# Edits to a minibinder against serine O-acetyltransferase

The starting design was a 63-residue, three-helix minibinder that lay with its second and third helices across strands and loops of an Actinomycetes serine O-acetyltransferase. All structures and outcomes here were predicted rather than measured, and real binding may differ.

Target sequence: MTNIERTQCPYGPIALKDVIRADLAANKRDPGSQILLVGLRIAQASIGRFGPRHPVSLVTIVASRLVSELLFNVELRPKTRVGPGLAIYHRTGLVVNDHAVIGQDVKLRHGVTIGHKTAGGASPLIGDRVEIGAGAIILGDITVGDDAQIAAGSVVVKDVEPGAVVAGNPAVRIR

Starting binder: MLRYPPQYQFMTPEERQEELADVRRRKAVFQDYLDENPNGEKAENVEVSLEELNEEEAFLEAQ

On helix 2, binder Arg26 paired with target Glu131, while Val29, Phe30 and Tyr33 covered the target's Val165, Ile174 and Arg175. On helix 3, Asn45 and Ser49 hydrogen-bonded to the backbone of target Ala152, and Glu52 and Glu56 formed salt bridges with target Arg109. This design was the first lead, and every edit below was made in the binder.

1. Tryptophan in place of Pro5, threonine in place of Asn45 and glutamine in place of Glu52, versus the starting design: predicted weaker. The variant could not be placed reliably. Asn45 had bonded to the target backbone and Glu52 had paired with target Arg109, so disturbing either may have mattered; Pro5 had made no lasting contact.

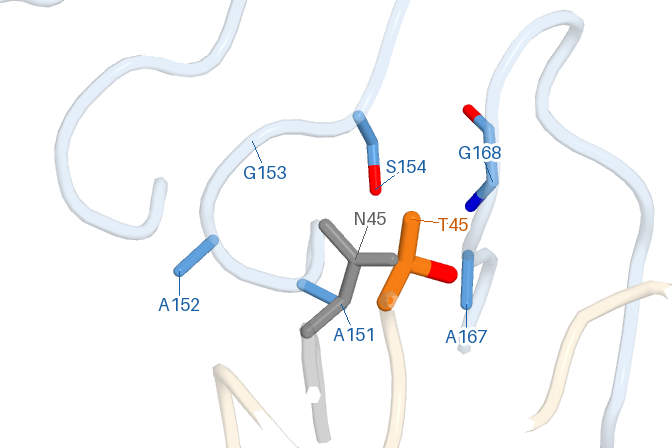
Threonine (orange) in place of binder Asn45 (gray), with target residues including Ala152, Gly153 and Gly168 in blue. These views use one predicted model apiece and draw its polar contacts as dashes; the text counts only contacts that most of the models share.

2. Threonine in place of Arg26, glycine in place of Val29 and leucine in place of Tyr33 were expected to lower affinity. No dependable pose emerged. The edits removed the charge facing target Glu131 and shrank the side chains covering target Val165 and Ile174, and glycine may also have loosened helix 2.

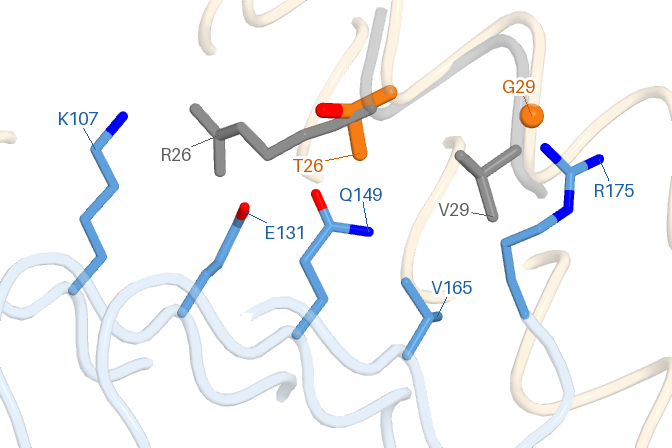
Threonine and glycine in place of binder Arg26 and Val29, overlaid on the earlier pose near target Glu131 and Val165.

3. With lysine in place of Arg26, predicted affinity increased, and this variant became the current lead. Like arginine, lysine paired with target Glu131, rested against Gln149 and sat near the target's like-charged Lys107. These unchanged contacts did not explain the gain.

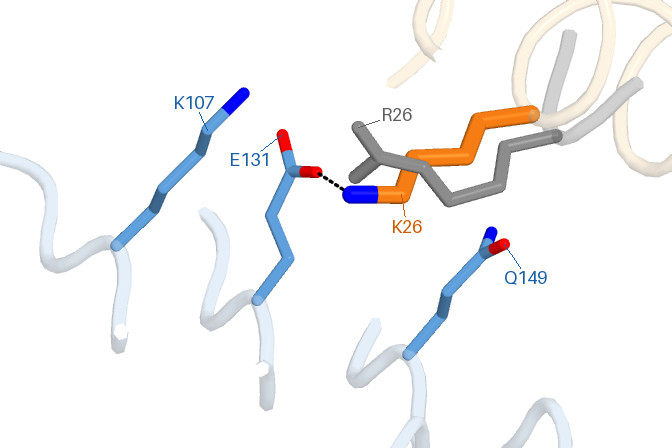
Lysine in place of binder Arg26, with target Lys107, Glu131 and Gln149.

4. Leucine in place of Met11, versus the current lead: predicted equivalent, and not kept. This loop methionine had no steady partner. Although the pose shifted, leucine only grazed target Ala25 and Lys28, suggesting that the position contributed little at this stage.

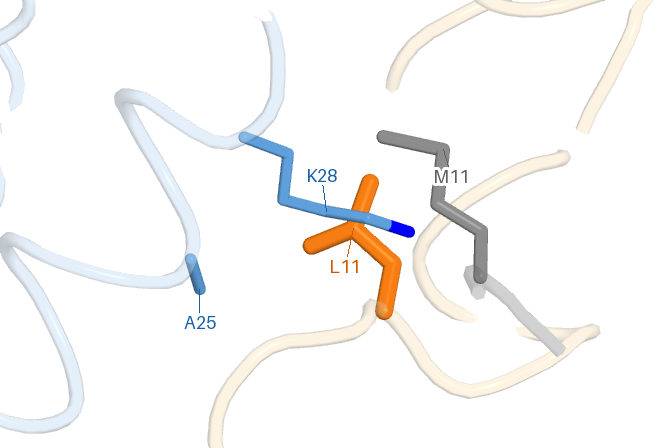
Leucine in place of binder Met11, with target Ala25 and Lys28.

5. Tyrosine in place of Asn45, aspartate in place of Glu52 and serine in place of Glu56 were expected to reduce affinity. The binder's placement became uncertain. A bulky ring may have fitted poorly where asparagine met the backbone of target Ala152, and serine lacked the charge that had paired with target Lys107 and Arg109.

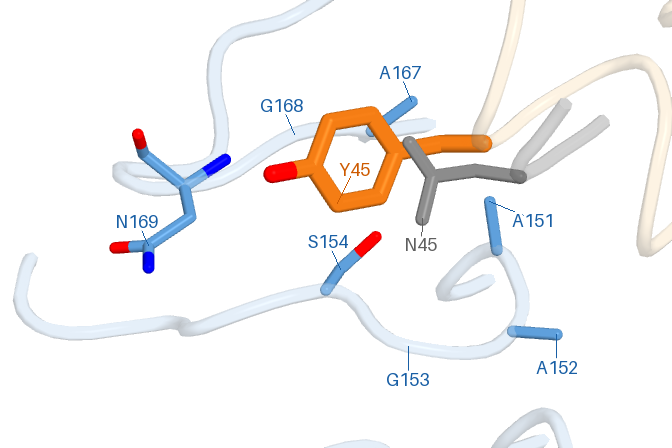
Tyrosine in place of binder Asn45, near target Ala152, Gly153 and Gly168.

6. With glycine in place of Phe10, modelled affinity roughly matched the current lead, which was retained. The pose moved, but both residues merely brushed target Lys28, so the aromatic ring had apparently added little to the interface.

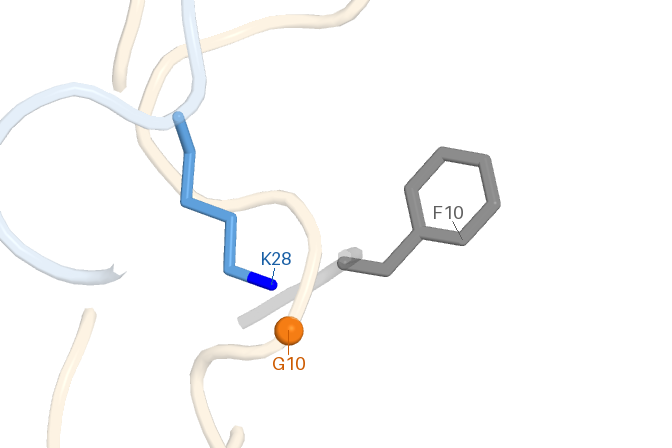
Glycine in place of binder Phe10, beside target Lys28.

7. Methionine in place of Phe10, proline in place of Val29 and tyrosine in place of Phe30, versus the current lead: predicted far stronger, and all carried forward. Met10 gained a backbone hydrogen bond with target Lys28. Pro29 still lay against target Val165 and Arg175, and Tyr30 against target Ala151 and Val165. Elsewhere, binder Lys26 gained a backbone hydrogen bond with target Gln149, and binder Glu36 a salt bridge with Arg175. Helix 2 may have seated better, though no single edit could be credited.

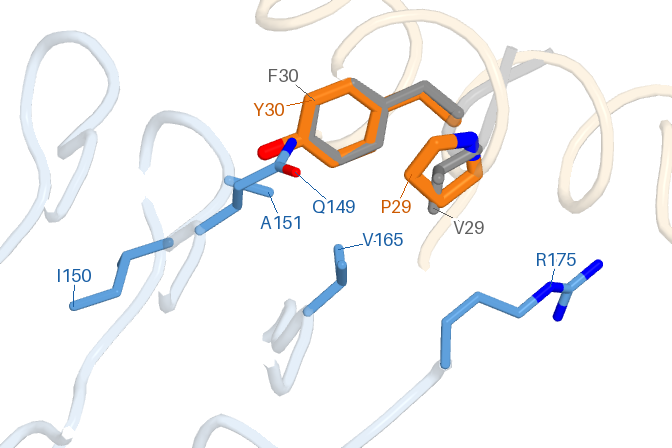
Proline and tyrosine in place of binder Val29 and Phe30, with target Ala151, Val165 and Arg175.

8. Aspartate in place of Glu56 was expected to leave affinity about intact, and was not adopted. The shorter acid kept the salt bridge to target Arg109, gave up target Tyr89 and Lys107, and paired with target Arg29 instead. The exchange appeared to be roughly even.

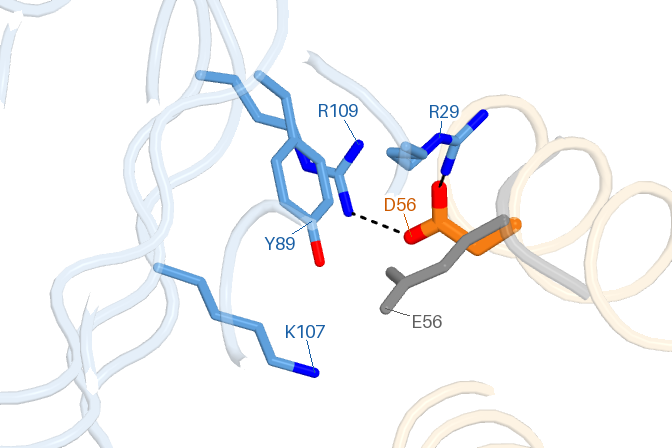
Aspartate in place of binder Glu56, with target Arg29, Tyr89, Lys107 and Arg109.

9. With leucine in place of Tyr33 and arginine in place of Lys42, computed affinity decreased. Leucine still touched target Ile174. Arginine kept lysine's packing against target Ala167 and Gly168, reached Val172, and bonded to the target backbone at Ala167 and Pro170. The contacts therefore offered no clear reason for the loss.

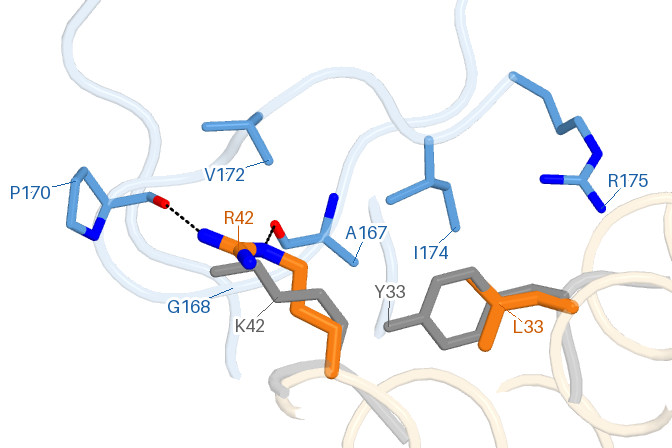
Leucine and arginine in place of binder Tyr33 and Lys42, with target Ala167, Pro170 and Ile174.

10. Glutamate in place of Tyr8, valine in place of Met11 and histidine in place of Tyr30, versus the current lead: predicted far weaker. No convincing arrangement was found. Tyr8 and Met11 had only skimmed the target, so the likeliest cause was the smaller, more polar histidine facing the target's nonpolar Ala151 and Val165.

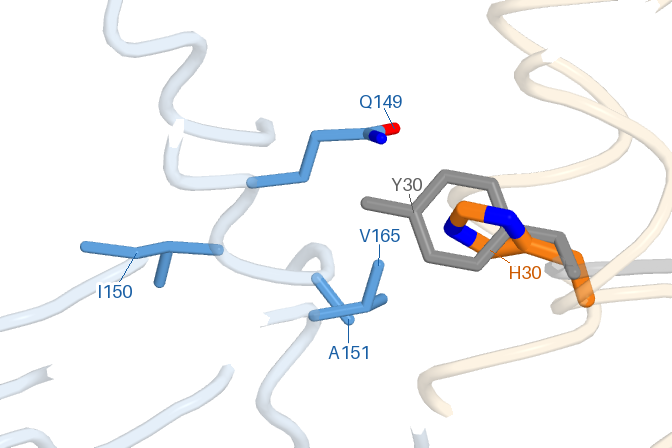
Histidine in place of binder Tyr30, near target Ala151 and Val165.

11. Glutamine in place of Lys26, glycine in place of Lys42 and aspartate in place of Glu52 were expected to raise affinity, and the variant became the current lead. Gln26 lost the salt bridge to target Glu131 but lay against both it and target Lys107, plausibly relieving repulsion between the lysines. Gly42 retained only faint contact with target Ala167 and Gly168, as did Asp52 with target Arg109 and Ala134. The pose shifted, bringing binder Arg25 into a salt bridge with Glu131 and binder Glu41 onto target Val172, which may have compensated.

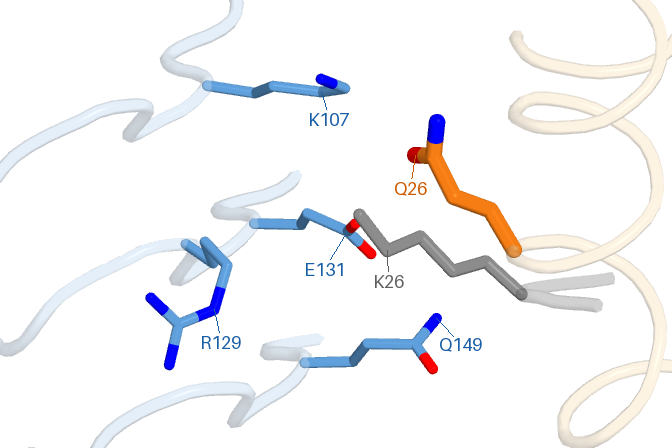
Glutamine in place of binder Lys26, with target Lys107, Glu131 and Gln149.

12. With tryptophan in place of Gln7, glutamate in place of Pro29 and glutamine in place of Asn45, predicted affinity fell sharply. Asn45 had by now been hydrogen-bonding to the target backbone at Ala152, Gly153 and Gly168; the longer glutamine touched these residues without bonding. Glu29 lost proline's close fit against target Val165 and Arg175, and Trp7 scarcely reached target Gln34. Either the lost bonds or the lost packing could have been responsible.

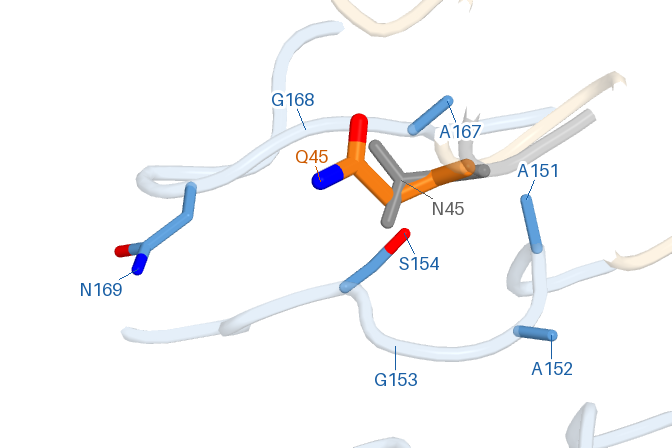
Glutamine in place of binder Asn45, with target Ala152, Gly153 and Gly168.

13. Isoleucine in place of Met10 and valine in place of Asn45, versus the current lead: predicted much weaker. The variant had no trustworthy pose. Met10 had no longer been in steady contact, which pointed to position 45, where a valine side chain could not hydrogen-bond to the target backbone.

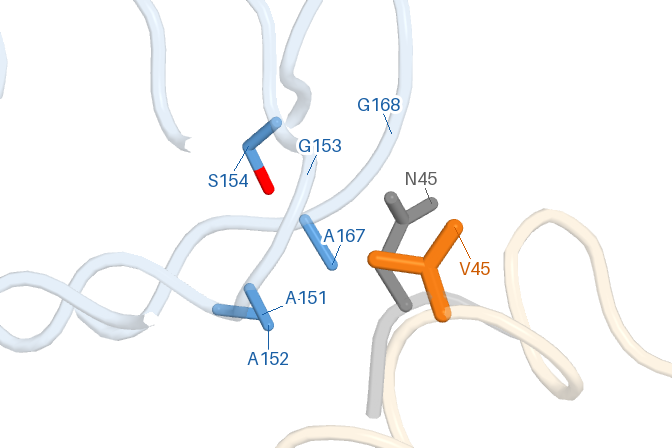
Valine in place of binder Asn45, near target Ala152, Gly153 and Gly168.

14. Glutamate in place of Gly42 and threonine in place of Asn45 were expected to lower affinity greatly. Glu42 settled against target Ala167, Val172 and Ile174, while binder Glu41 left Val172. Thr45 touched target Ala151, Ala167 and Gly168 but made none of asparagine's backbone hydrogen bonds. Added packing apparently could not replace them.

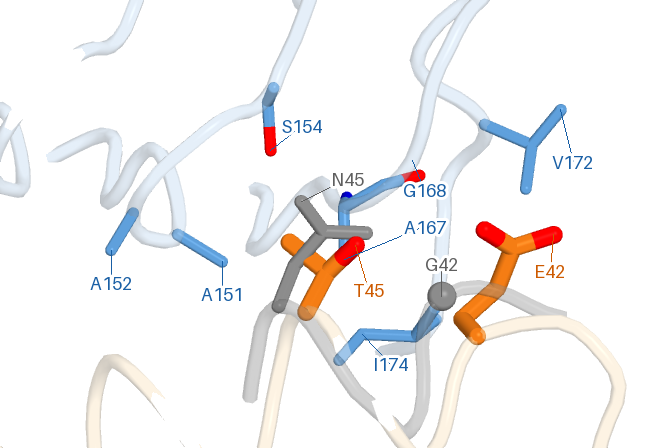
Glutamate and threonine in place of binder Gly42 and Asn45, with target Ala151, Ala167 and Val172.

15. With tyrosine in place of Glu19, histidine in place of Arg25 and valine in place of Glu56, modelled affinity dropped steeply. The new contacts could not be read with confidence. Glu19 had paired with target Arg29, Arg25 had paired with target Glu131, and Glu56 had leaned on target Tyr89, so lost charge pairing was a plausible cause.

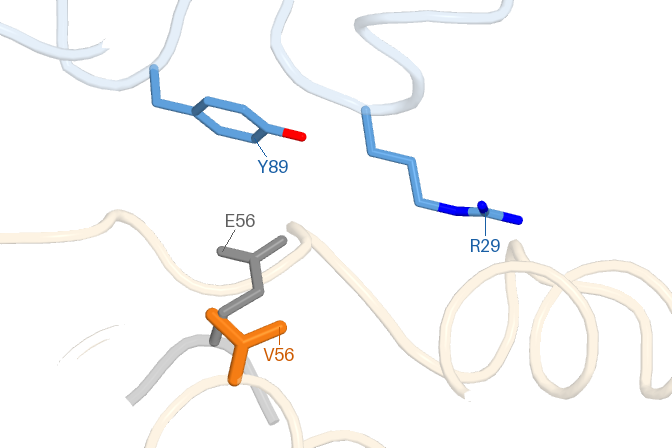
Valine in place of binder Glu56, with target Arg29 and Tyr89.

16. Methionine in place of Tyr4, aspartate in place of Tyr8 and serine in place of Tyr30, versus the current lead: predicted far weaker. How the variant sat remained unresolved. Tyr4 and Tyr8 had made little or no contact, so the probable cost was removing the ring that covered target Ala151 and Val165.

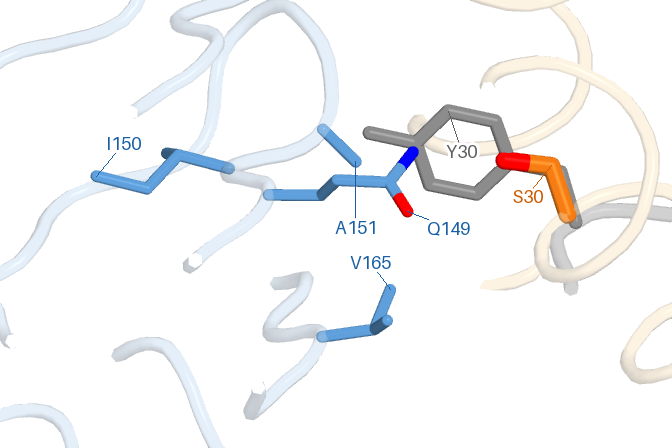
Serine in place of binder Tyr30, overlaid on the earlier pose near target Ala151 and Val165.

17. Tryptophan in place of Val48 and aspartate in place of Glu56 were expected to raise affinity, and both were carried forward. Valine had touched only target Ala152, whereas the broad indole also covered target Ala134 and Gly153. Asp56 traded target Tyr89 for salt bridges with target Arg29 and Arg109, and binder Phe59 and Leu60 closed onto Arg29. Aspartate alone had been neutral in variant 8, hinting at a role for tryptophan, but that comparison involved a different lead.

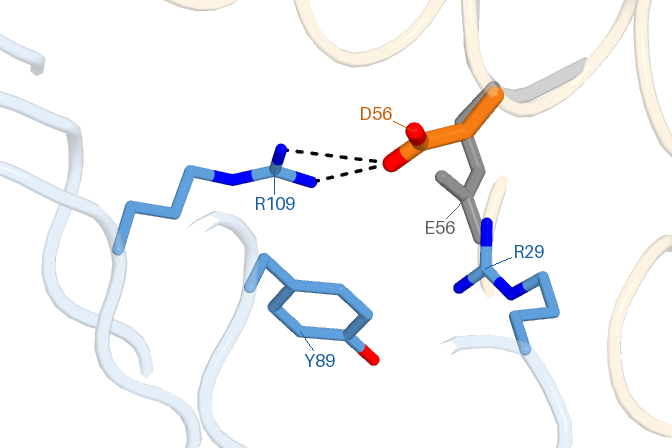
Aspartate in place of binder Glu56, with target Arg29, Tyr89 and Arg109.

18. With serine in place of Glu19, asparagine in place of Arg25 and phenylalanine in place of Leu60, computed affinity decreased. None of the new residues held a steady contact. The salt bridges to target Arg29 and Glu131 disappeared, along with leucine's packing on Arg29. Binder Arg3 reached target His90, which seemingly did not make up the difference.

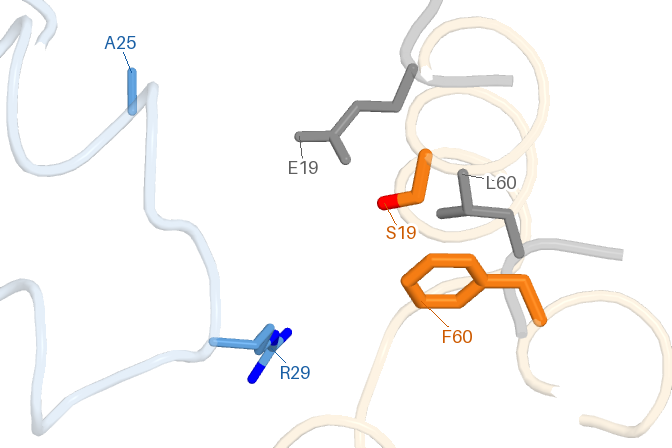
Serine and phenylalanine in place of binder Glu19 and Leu60, with target Ala25 and Arg29.

19. Aspartate in place of Tyr4, leucine in place of Pro29 and arginine in place of Asp32, versus the current lead: predicted much weaker. Position 4 stayed off the interface, and Leu29 kept proline's partners. Reversing the charge at position 32 removed the salt bridge to target Arg175 and may have introduced repulsion. Binder Gln26 also lost its packing and its bond with target Gln149, though it gained a hydrogen bond to target Glu131.

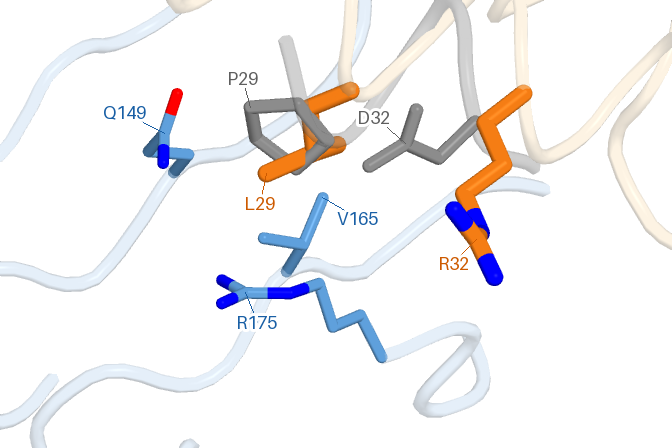
Leucine and arginine in place of binder Pro29 and Asp32, with target Gln149, Val165 and Arg175.

The best design overall was variant 17, which had a confidently modelled interface and was predicted to bind far more strongly than the start. Through variants 3, 7, 11 and 17 it had acquired Met10, Gln26, Pro29, Tyr30, Gly42, Trp48, Asp52 and Asp56.

Final binder: MLRYPPQYQMMTPEERQEELADVRRQKAPYQDYLDENPNGEGAENVEWSLEDLNEDEAFLEAQ

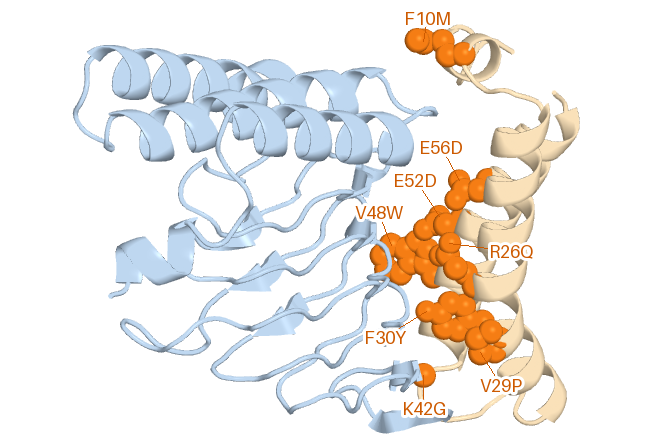
The final complex, with the target pale blue, the binder pale orange and side chains that differ from the start as orange spheres.

The predictions favored a binder that met this target through helices 2 and 3, with asparagine at position 45 bonding to the target backbone at Ala152, Gly153 and Gly168, supported by Ser49. For packing, they favored designs with a large aromatic ring at 30 over target Ala151 and Val165, proline at 29, tyrosine at 33 against target Ile174, and tryptophan at 48 across the target's small loop residues. Around these they preferred complementary charges: acids at 19 and 56 toward target Arg29, with 56 also reaching target Arg109, aspartate at 32 toward target Arg175, and arginine at 25 toward target Glu131. Neutral glutamine suited position 26, beside target Lys107.

The predictions disfavored every variant that replaced Asn45, put a smaller residue at 30 or 33, or removed the charges at 19, 25, 32 or 56. Those changes always came with other edits, so their individual costs were inferred. Positions 10 and 11 tolerated the single edits tried, and extra contacts alone did not ensure a predicted gain, particularly when backbone hydrogen bonds were given up.